User: The target is a zinc finger CHC2-type domain-containing protein from an unclassified deltaproteobacterium, possibly just one domain of it. The binder is a nanobody. What surface does it cover?
Target sequence: MNRVSDKYLRDLLREVVSLRANNCCEWPGCKNTECDPHHFFTKDNLSIRYSPESCLWLCQSHHTGRISAHSQPKIFEAMIIYYQVRTIEWLQEVIVRKNQIITVAPEIYREEQKEKLLAELKRLGIRGWRP
Starting nanobody sequence: QVQLVESGGGLAQAGGSLRLSCAASGRTDGIEVMAWFRQPPGKEREFVAAGFWSNGKTYYADSVKGRFTISRDNAKNTVYLQMNSLKPEDTAVYYCAAAYTGNYGNEERYRYWGQGTQVTVSS

Folding the sequences together gives this model.
Amino acid sequence: MNRVSDKYLRDLLREVVSLRANNCCEWPGCKNTECDPHHFFTKDNLSIRYSPESCLWLCQSHHTGRISAHSQPKIFEAMIIYYQVRTIEWLQEVIVRKNQIITVAPEIYREEQKEKLLAELKRLGIRGWRP
Amino acid sequence: QVQLVESGGGLAQAGGSLRLSCAASGRTDGIEVMAWFRQPPGKEREFVAAGFWSNGKTYYADSVKGRFTISRDNAKNTVYLQMNSLKPEDTAVYYCAAAYTGNYGNEERYRYWGQGTQVTVSS
């Protein structure tokens, strides 16, 4: 009996985040395509760990560079909202989600997230995804 | 997958009005931004207007501000561009576009595009 792994879900999340951003860095004005998902709040919060809505698609410079989401988080948050990459309504929803307590068993939770992520890929036009 | 189909283009006189429609179909859940771009003859495609689902905010290129209004009908998954006080320089192919996340003026962020509708404004 195969269980849904954390790595499987992270790879699936990466695909969803990339497609939702049309594979283009989400820093205002940036057009780089070599990107990674960045969790707006720490991915240690299980409630958002596999949530594509809680992520932005950012190139290395804007993910971990000198002026980036990692190194300048307050500036990053201000930029994202000011340029409407995300809205205040979005931020409010992510804050609510990150504070949720997950009470189901980890195996059940991961299966639920897999179903959600695969449904999102299908909406985005991808069927039969494999890592 | 989302399909966008524009309609309502045509010929108008300077000072006149036209209303463009963009019907969205398919799996439209999660689309946050719908926008209009235009490509004038011999020029690059340029941003016209955008509307955001979550907060209803709208944004306009300076060249159309005050003359064009973007609106939507959520019951029909349709976005409109009301174009008033038309000028010959508004002549272009108008495209509807949709994206899951913002950055409204950057066309690379829009995943779905319509085929375009011609608007021609004569003197």

Advisor: It covers a patch made of the helix end at Leu19 to Ala21, the loop from Asn22 to Thr33, the stretch from Tyr83 to Glu89, and Lys122 to Gly125. The patch is rich in positive charge (Arg20, Lys31, Arg86, Lys122, Arg123), with Glu26 and Glu89 as acidic spots. The nanobody's CDR3 loop meets the first two regions and reaches Arg86 and Leu124, CDR2 lies over Gln84 and Thr87, and CDR1 sits by Arg123. Binder numbers simply count along the chain. Nothing here has been measured in a binding experiment: structures and effects alike are computed.

User: Start with CDR1. What happens with R27D?

Advisor: Arg27 packs against the target's Arg123, placing two positive charges close together. The variant ranks better than the starting design and becomes the working design. Asp27 still packs on Arg123, although the neighboring Asp29 loses its salt bridge to that residue. The likely benefit is charge: an acidic side chain suits a basic neighbor better than another arginine does.

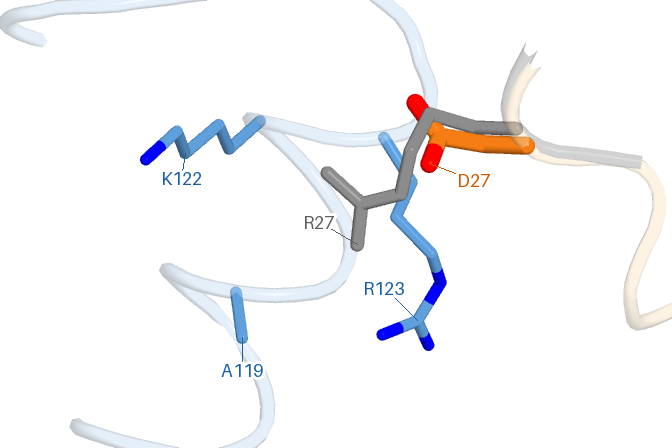
R27D, with the old side chain in gray, the new one in orange, and target residues Ala119, Lys122 and Arg123 in blue. Here and below, any dashes link polar atoms that lie close in one sampled model; the text follows the consensus of the predictions, so the two can differ.

User: In CDR2, what does F52D do?

Advisor: Phe52 lays its aromatic ring against the target's Gln84. With aspartate there, the variant ranks far worse, so the working design keeps Phe52. The model no longer places the complex with confidence, which leaves no new contacts to interpret. A small charged group probably cannot replace the ring's broad packing surface.

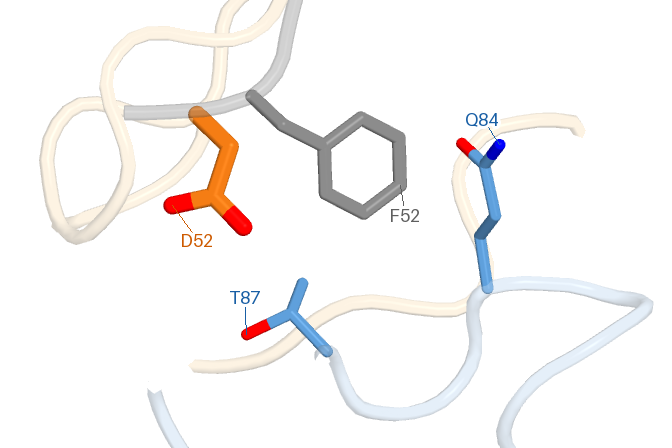
F52D beside target residues Gln84 and Thr87.

User: Two positions along, how about S54G?

Advisor: Ser54 hydrogen-bonds to the target's Thr87 and packs against Glu89. The mutation ranks worse and is dropped. Gly54 makes no steady contact with the target, and having no side chain, it presumably gives up both interactions.

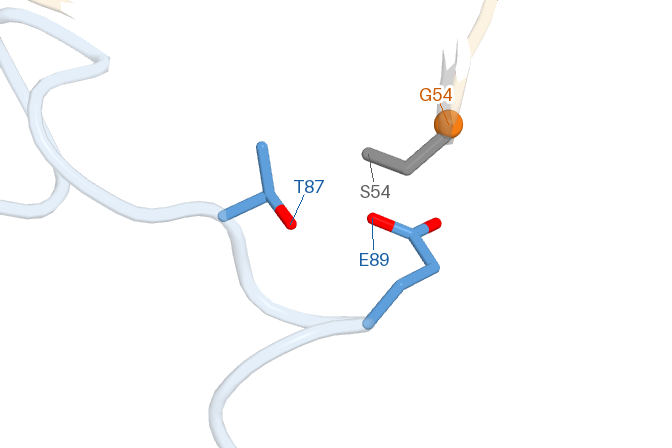
S54G beside target residues Thr87 and Glu89.

User: Now three mutations together: Y59F in CDR2, with E108K and Y110F in CDR3.

Advisor: Tyr59 hydrogen-bonds to Gln84 and packs on it. Glu108 forms a salt bridge with the target's Lys31, packs on Lys31 and Cys24, and makes a backbone hydrogen bond to Asn22. Tyr110 also reaches Asn22 through its backbone.

The trio ranks better, and all three mutations enter the working design. Phe59 keeps the packing but not the hydrogen bond, Lys108 keeps everything except the salt bridge, and Phe110 keeps its backbone bond. Binder residue Asn106 now packs on Lys31. These contacts don't explain the gain, particularly with a lysine now facing Lys31, and no single mutation can claim it.

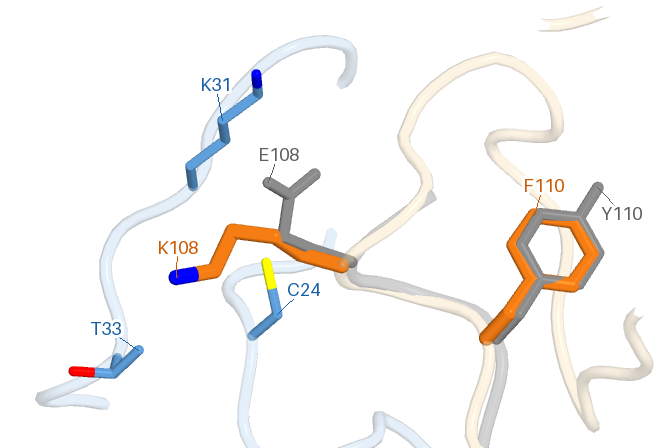
E108K and Y110F beside target residues Cys24, Lys31 and Thr33.

User: What about Y100H, also in CDR3?

Advisor: Tyr100 packs against the target's Arg20 and Leu124. The variant ranks better, so His100 joins the working design. The histidine packs on the same two residues. Elsewhere, Ser54 loses its hydrogen bond to Thr87, and binder Arg109 no longer sits close to the like-charged Arg86. Easing that repulsion may help, but the contacts at position 100 itself don't account for the improvement.

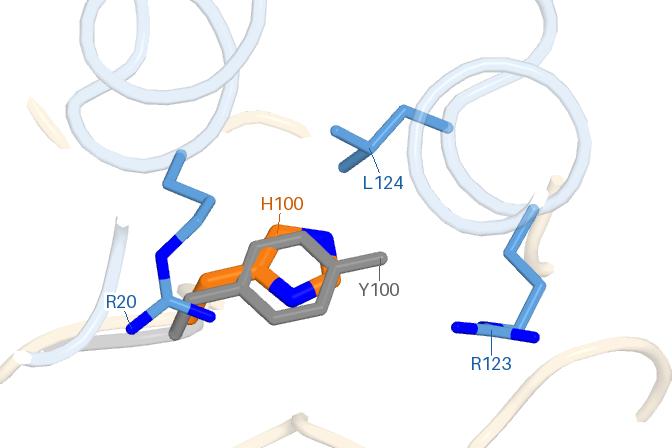
Y100H beside target residues Arg20, Arg123 and Leu124.

User: Next, F59A, R109S and F110M together?

Advisor: Phe59 packs on Gln84. Arg109 forms a salt bridge with the target's Glu26, hydrogen-bonds to the backbone of Ala21, and packs on Cys24 and Glu26. Phe110 holds its backbone bond to Asn22.

This variant ranks worse, and none of the three is kept. Ala59 has no steady contact, Ser109 only grazes Ala21, Asn22 and Cys24, and Met110 retains the backbone bond. Losing the positive charge opposite Glu26 is a plausible cost, though the mutations cannot be separated.

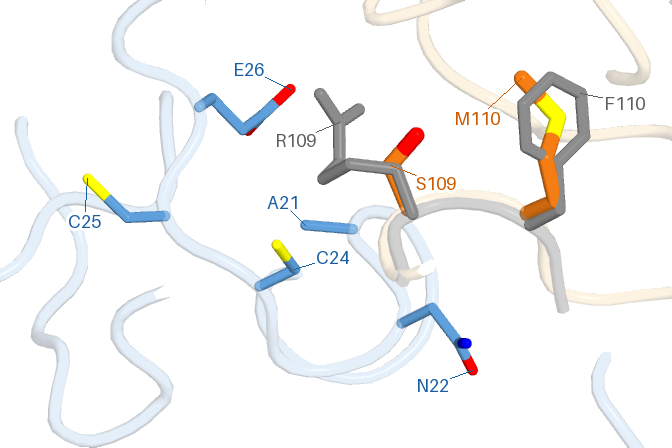
R109S and F110M beside target residues Ala21, Asn22, Cys24, Cys25 and Glu26.

User: And K57H, G102K and R109N in one variant?

Advisor: Lys57, in CDR2, hydrogen-bonds to Gln84 and packs on it. Gly102, in CDR3, shares a backbone-to-backbone hydrogen bond with the target's Val85. Arg109 holds Glu26 and Ala21 as before.

The combination ranks far worse and is set aside. The whole pose shifts: His57 turns to Glu89, Lys102 packs on Trp90 and pairs with Glu93, and Asn109 bonds to the backbones of Ala21 and Cys24 without the salt bridge to Glu26. The new contacts apparently don't repay those lost, but which mutation does the damage is unclear.

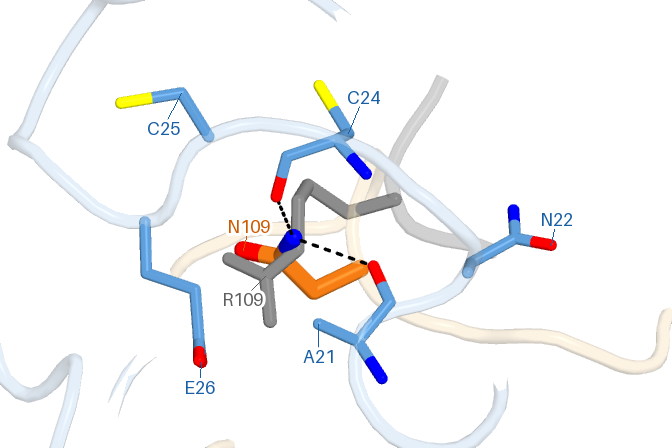
R109N beside target residues Ala21, Asn22, Cys24, Cys25 and Glu26.

User: Try D27S, F59R and N106Y.

Advisor: Asp27 packs on Arg123 and Phe59 on Gln84. Asn106, in CDR3, hydrogen-bonds to the backbone of the target's Cys30 and packs on Lys31.

The variant ranks far worse, leaving the working design unchanged. Ser27 still packs on Arg123, Arg59 hydrogen-bonds to Gln84 and the backbone of Tyr82, and Tyr106 packs on Lys31 but loses the bond to Cys30. Asn55 and Lys57 also lose their hydrogen bonds to Gln84. That wider loss of polar contacts may matter, but the blame can't be divided among the three.

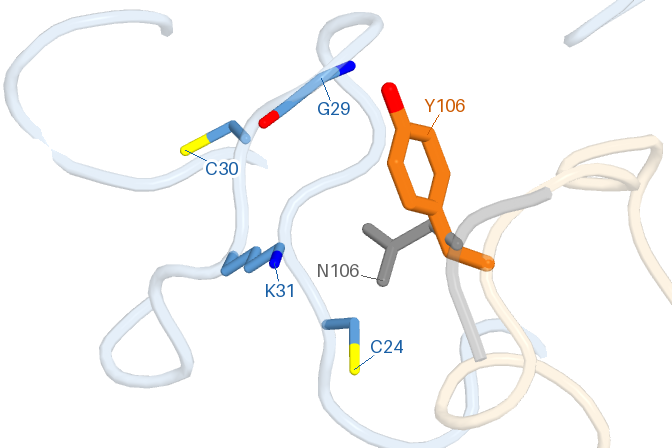
N106Y beside target residues Cys24, Gly29, Cys30 and Lys31.

User: A single change in CDR3, T101N?

Advisor: Thr101 hydrogen-bonds to Glu26 and packs on the target's Arg86. The mutation ranks worse, so Thr101 stays. Asn101 still packs on Arg86 but loses the bond to Glu26, while Arg109 again sits near the like-charged Arg86. The missing hydrogen bond is a likely part of the cost, even though asparagine is polar too.

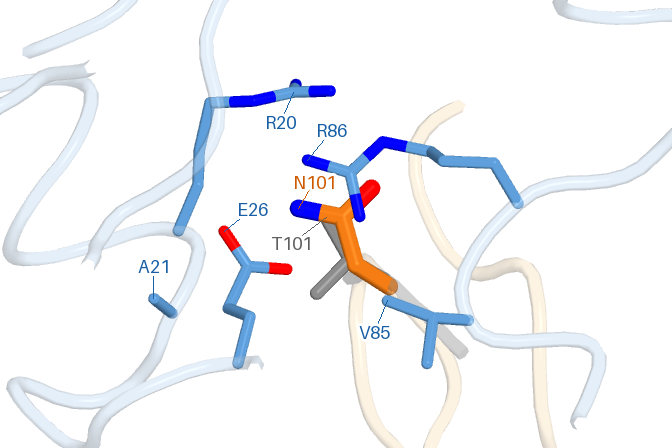
T101N beside target residues Arg20, Ala21, Glu26, Val85 and Arg86.

User: How does G102Q with K108P and F110L do?

Advisor: Gly102 bonds backbone to backbone with Val85. Lys108 and Phe110 each make a backbone hydrogen bond to Asn22, and Lys108 also packs on Cys24 and Lys31. The trio ranks far worse, and the working design stands. The model finds no reliable placement, so there are no new contacts to read. Proline, which lacks a backbone N–H and stiffens the chain, is one suspect, but the three are not tested apart.

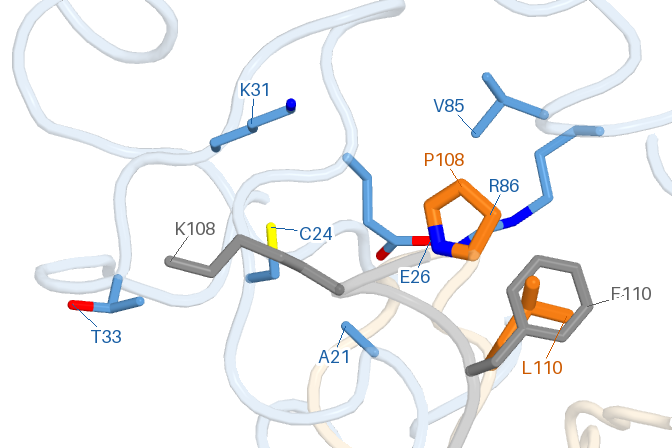
K108P and F110L, laid onto the earlier design's pose, beside target residues Ala21, Cys24, Glu26, Lys31, Thr33, Val85 and Arg86.

User: N55Y, N106E and Y112V?

Advisor: Asn55, in CDR2, hydrogen-bonds to Gln84. Asn106 holds the backbone of Cys30 and packs on Lys31, while Tyr112, late in CDR3, makes only slight contact with Arg123 and Leu124. Together the mutations rank far worse and go no further. Again the predicted placement is too uncertain to show what replaces the old contacts. The variant puts two asparagine hydrogen bonds at risk, but doesn't show which change matters most.

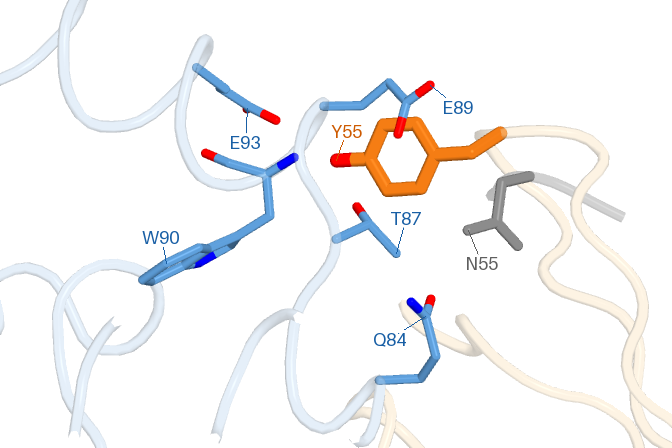
N55Y beside target residues Gln84, Thr87, Glu89, Trp90 and Glu93.

User: Back to position 52, with F52M?

Advisor: Phe52 still packs on Gln84 in the working design. Methionine ranks worse there, so the phenylalanine remains. Met52 also packs on Gln84, but nearby Lys57 loses its contacts with that residue. Greasy bulk alone seems not to be enough; the flat aromatic ring probably suits this spot better.

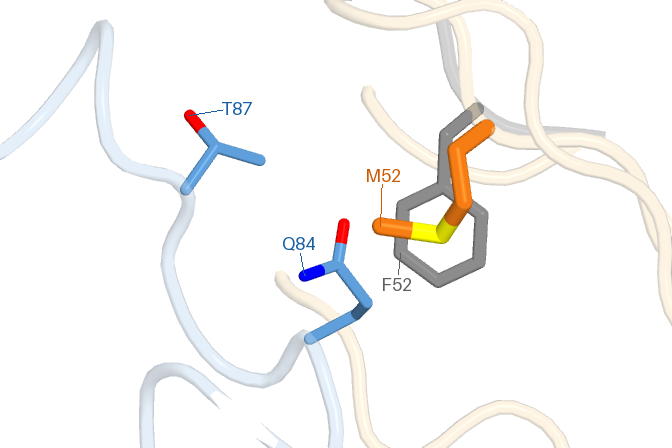
F52M beside target residues Gln84 and Thr87.

User: What of S54H, G102S and R111E together?

Advisor: Ser54 now only brushes Thr87. Gly102 keeps its backbone bond to Val85, and Arg111, in CDR3, packs on the target's Leu19 and Asn22 and hydrogen-bonds to the backbone of Leu124. The variant ranks far worse and is not adopted. No dependable pose emerges, so new contacts can't be described. R111E reverses a charge at a well-connected position, a possible cause, but the other two changes may contribute.

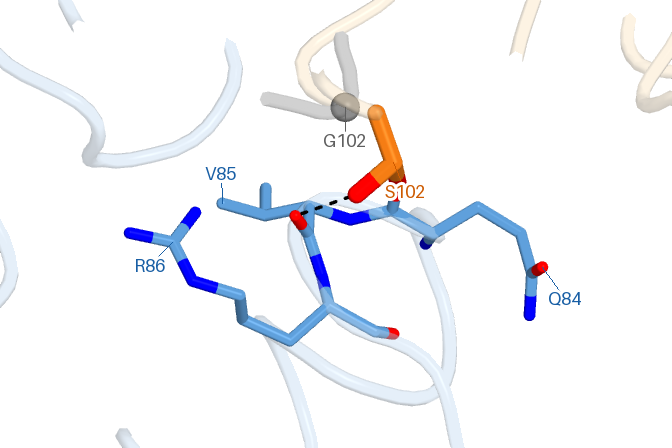
G102S beside target residues Gln84, Val85 and Arg86.

User: And W53R in CDR2?

Advisor: Trp53 has no steady contact with the target. The variant ranks level with the working design, which therefore keeps its tryptophan. Arg53 makes no steady contact either. A side chain that is clear of the target probably has little influence on predicted binding.

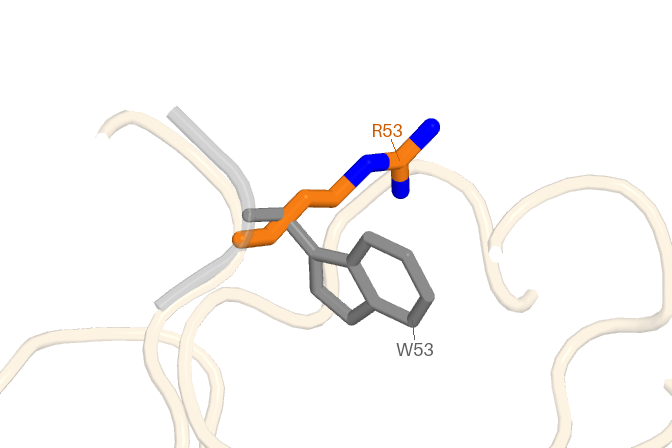
W53R, with no target residue close enough to be drawn.

User: R111M, on its own?

Advisor: Arg111 packs on Leu19 and Asn22 and hydrogen-bonds to the backbone of Leu124. The mutation ranks far worse, so Arg111 is retained. Met111 packs on Asn22 and Leu124 but cannot make that side-chain hydrogen bond, and Lys57 and Asn106 lose contacts elsewhere. Methionine offers bulk without arginine's polar, charged group, which likely explains much of the drop.

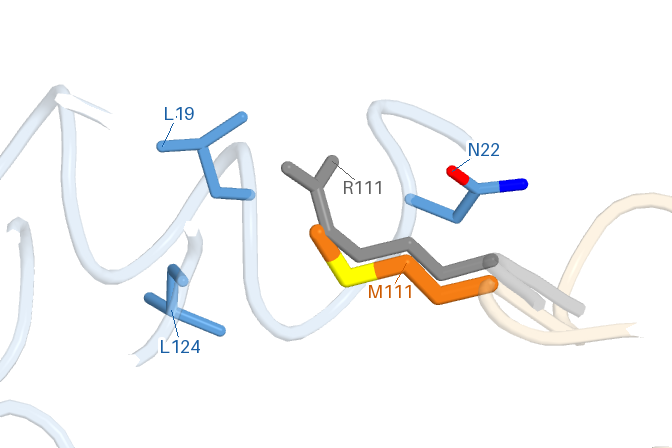
R111M beside target residues Leu19, Asn22 and Leu124.

User: Which design is best overall?

Advisor: It is the working design carrying R27D, Y59F, Y100H, E108K and Y110F, which ranks far better than the starting nanobody.
Final nanobody sequence: QVQLVESGGGLAQAGGSLRLSCAASGDTDGIEVMAWFRQPPGKEREFVAAGFWSNGKTFYADSVKGRFTISRDNAKNTVYLQMNSLKPEDTAVYYCAAAHTGNYGNEKRFRYWGQGTQVTVSS

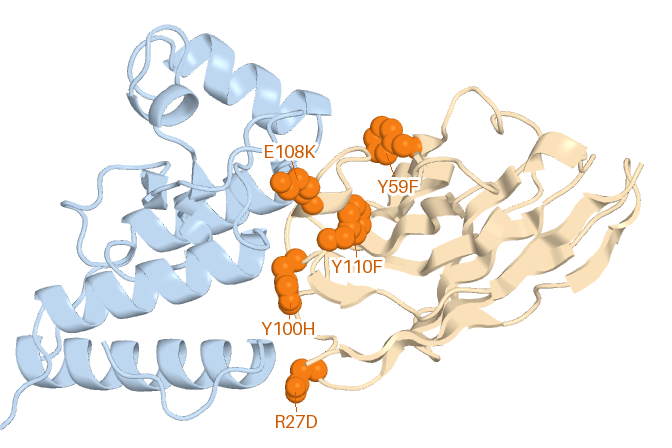
The whole final complex, with the target in pale blue, the binder in pale orange, and the side chains that differ from the start as orange spheres.

User: So what does this target want from a binder?

Advisor: The predictions favor an aromatic ring over Gln84: Phe52 outranks both aspartate and methionine. Phe59 packs there too, but its changes were always tested in company. Near Arg123, position 27 favors acidic aspartate over arginine.

In CDR3, Arg111 is the clearest anchor, needing both its reach and its polar group, since methionine alone costs a great deal. Thr101 is favored for its bond to Glu26, and His100 over tyrosine, for reasons the contacts leave open. Arg109, paired with Glu26, and Gly102, bonded to Val85, also look worth keeping: every variant that changes them ranks lower, though always alongside other mutations. The same caution covers Asn55 and Asn106. Lys108 and Phe110 arrived with Phe59, so their separate worth is unknown.

Ser54 outranks glycine in an early design, yet its bond to Thr87 is absent from the best one, so that bond seems helpful rather than essential. Position 53 tolerates arginine and looks free to vary.

What the predictions advise against is placing arginine at 27 beside Arg123, trading the ring at 52 for a charged or flexible side chain, and removing the polar groups that hold Glu26 and the backbone of Leu124.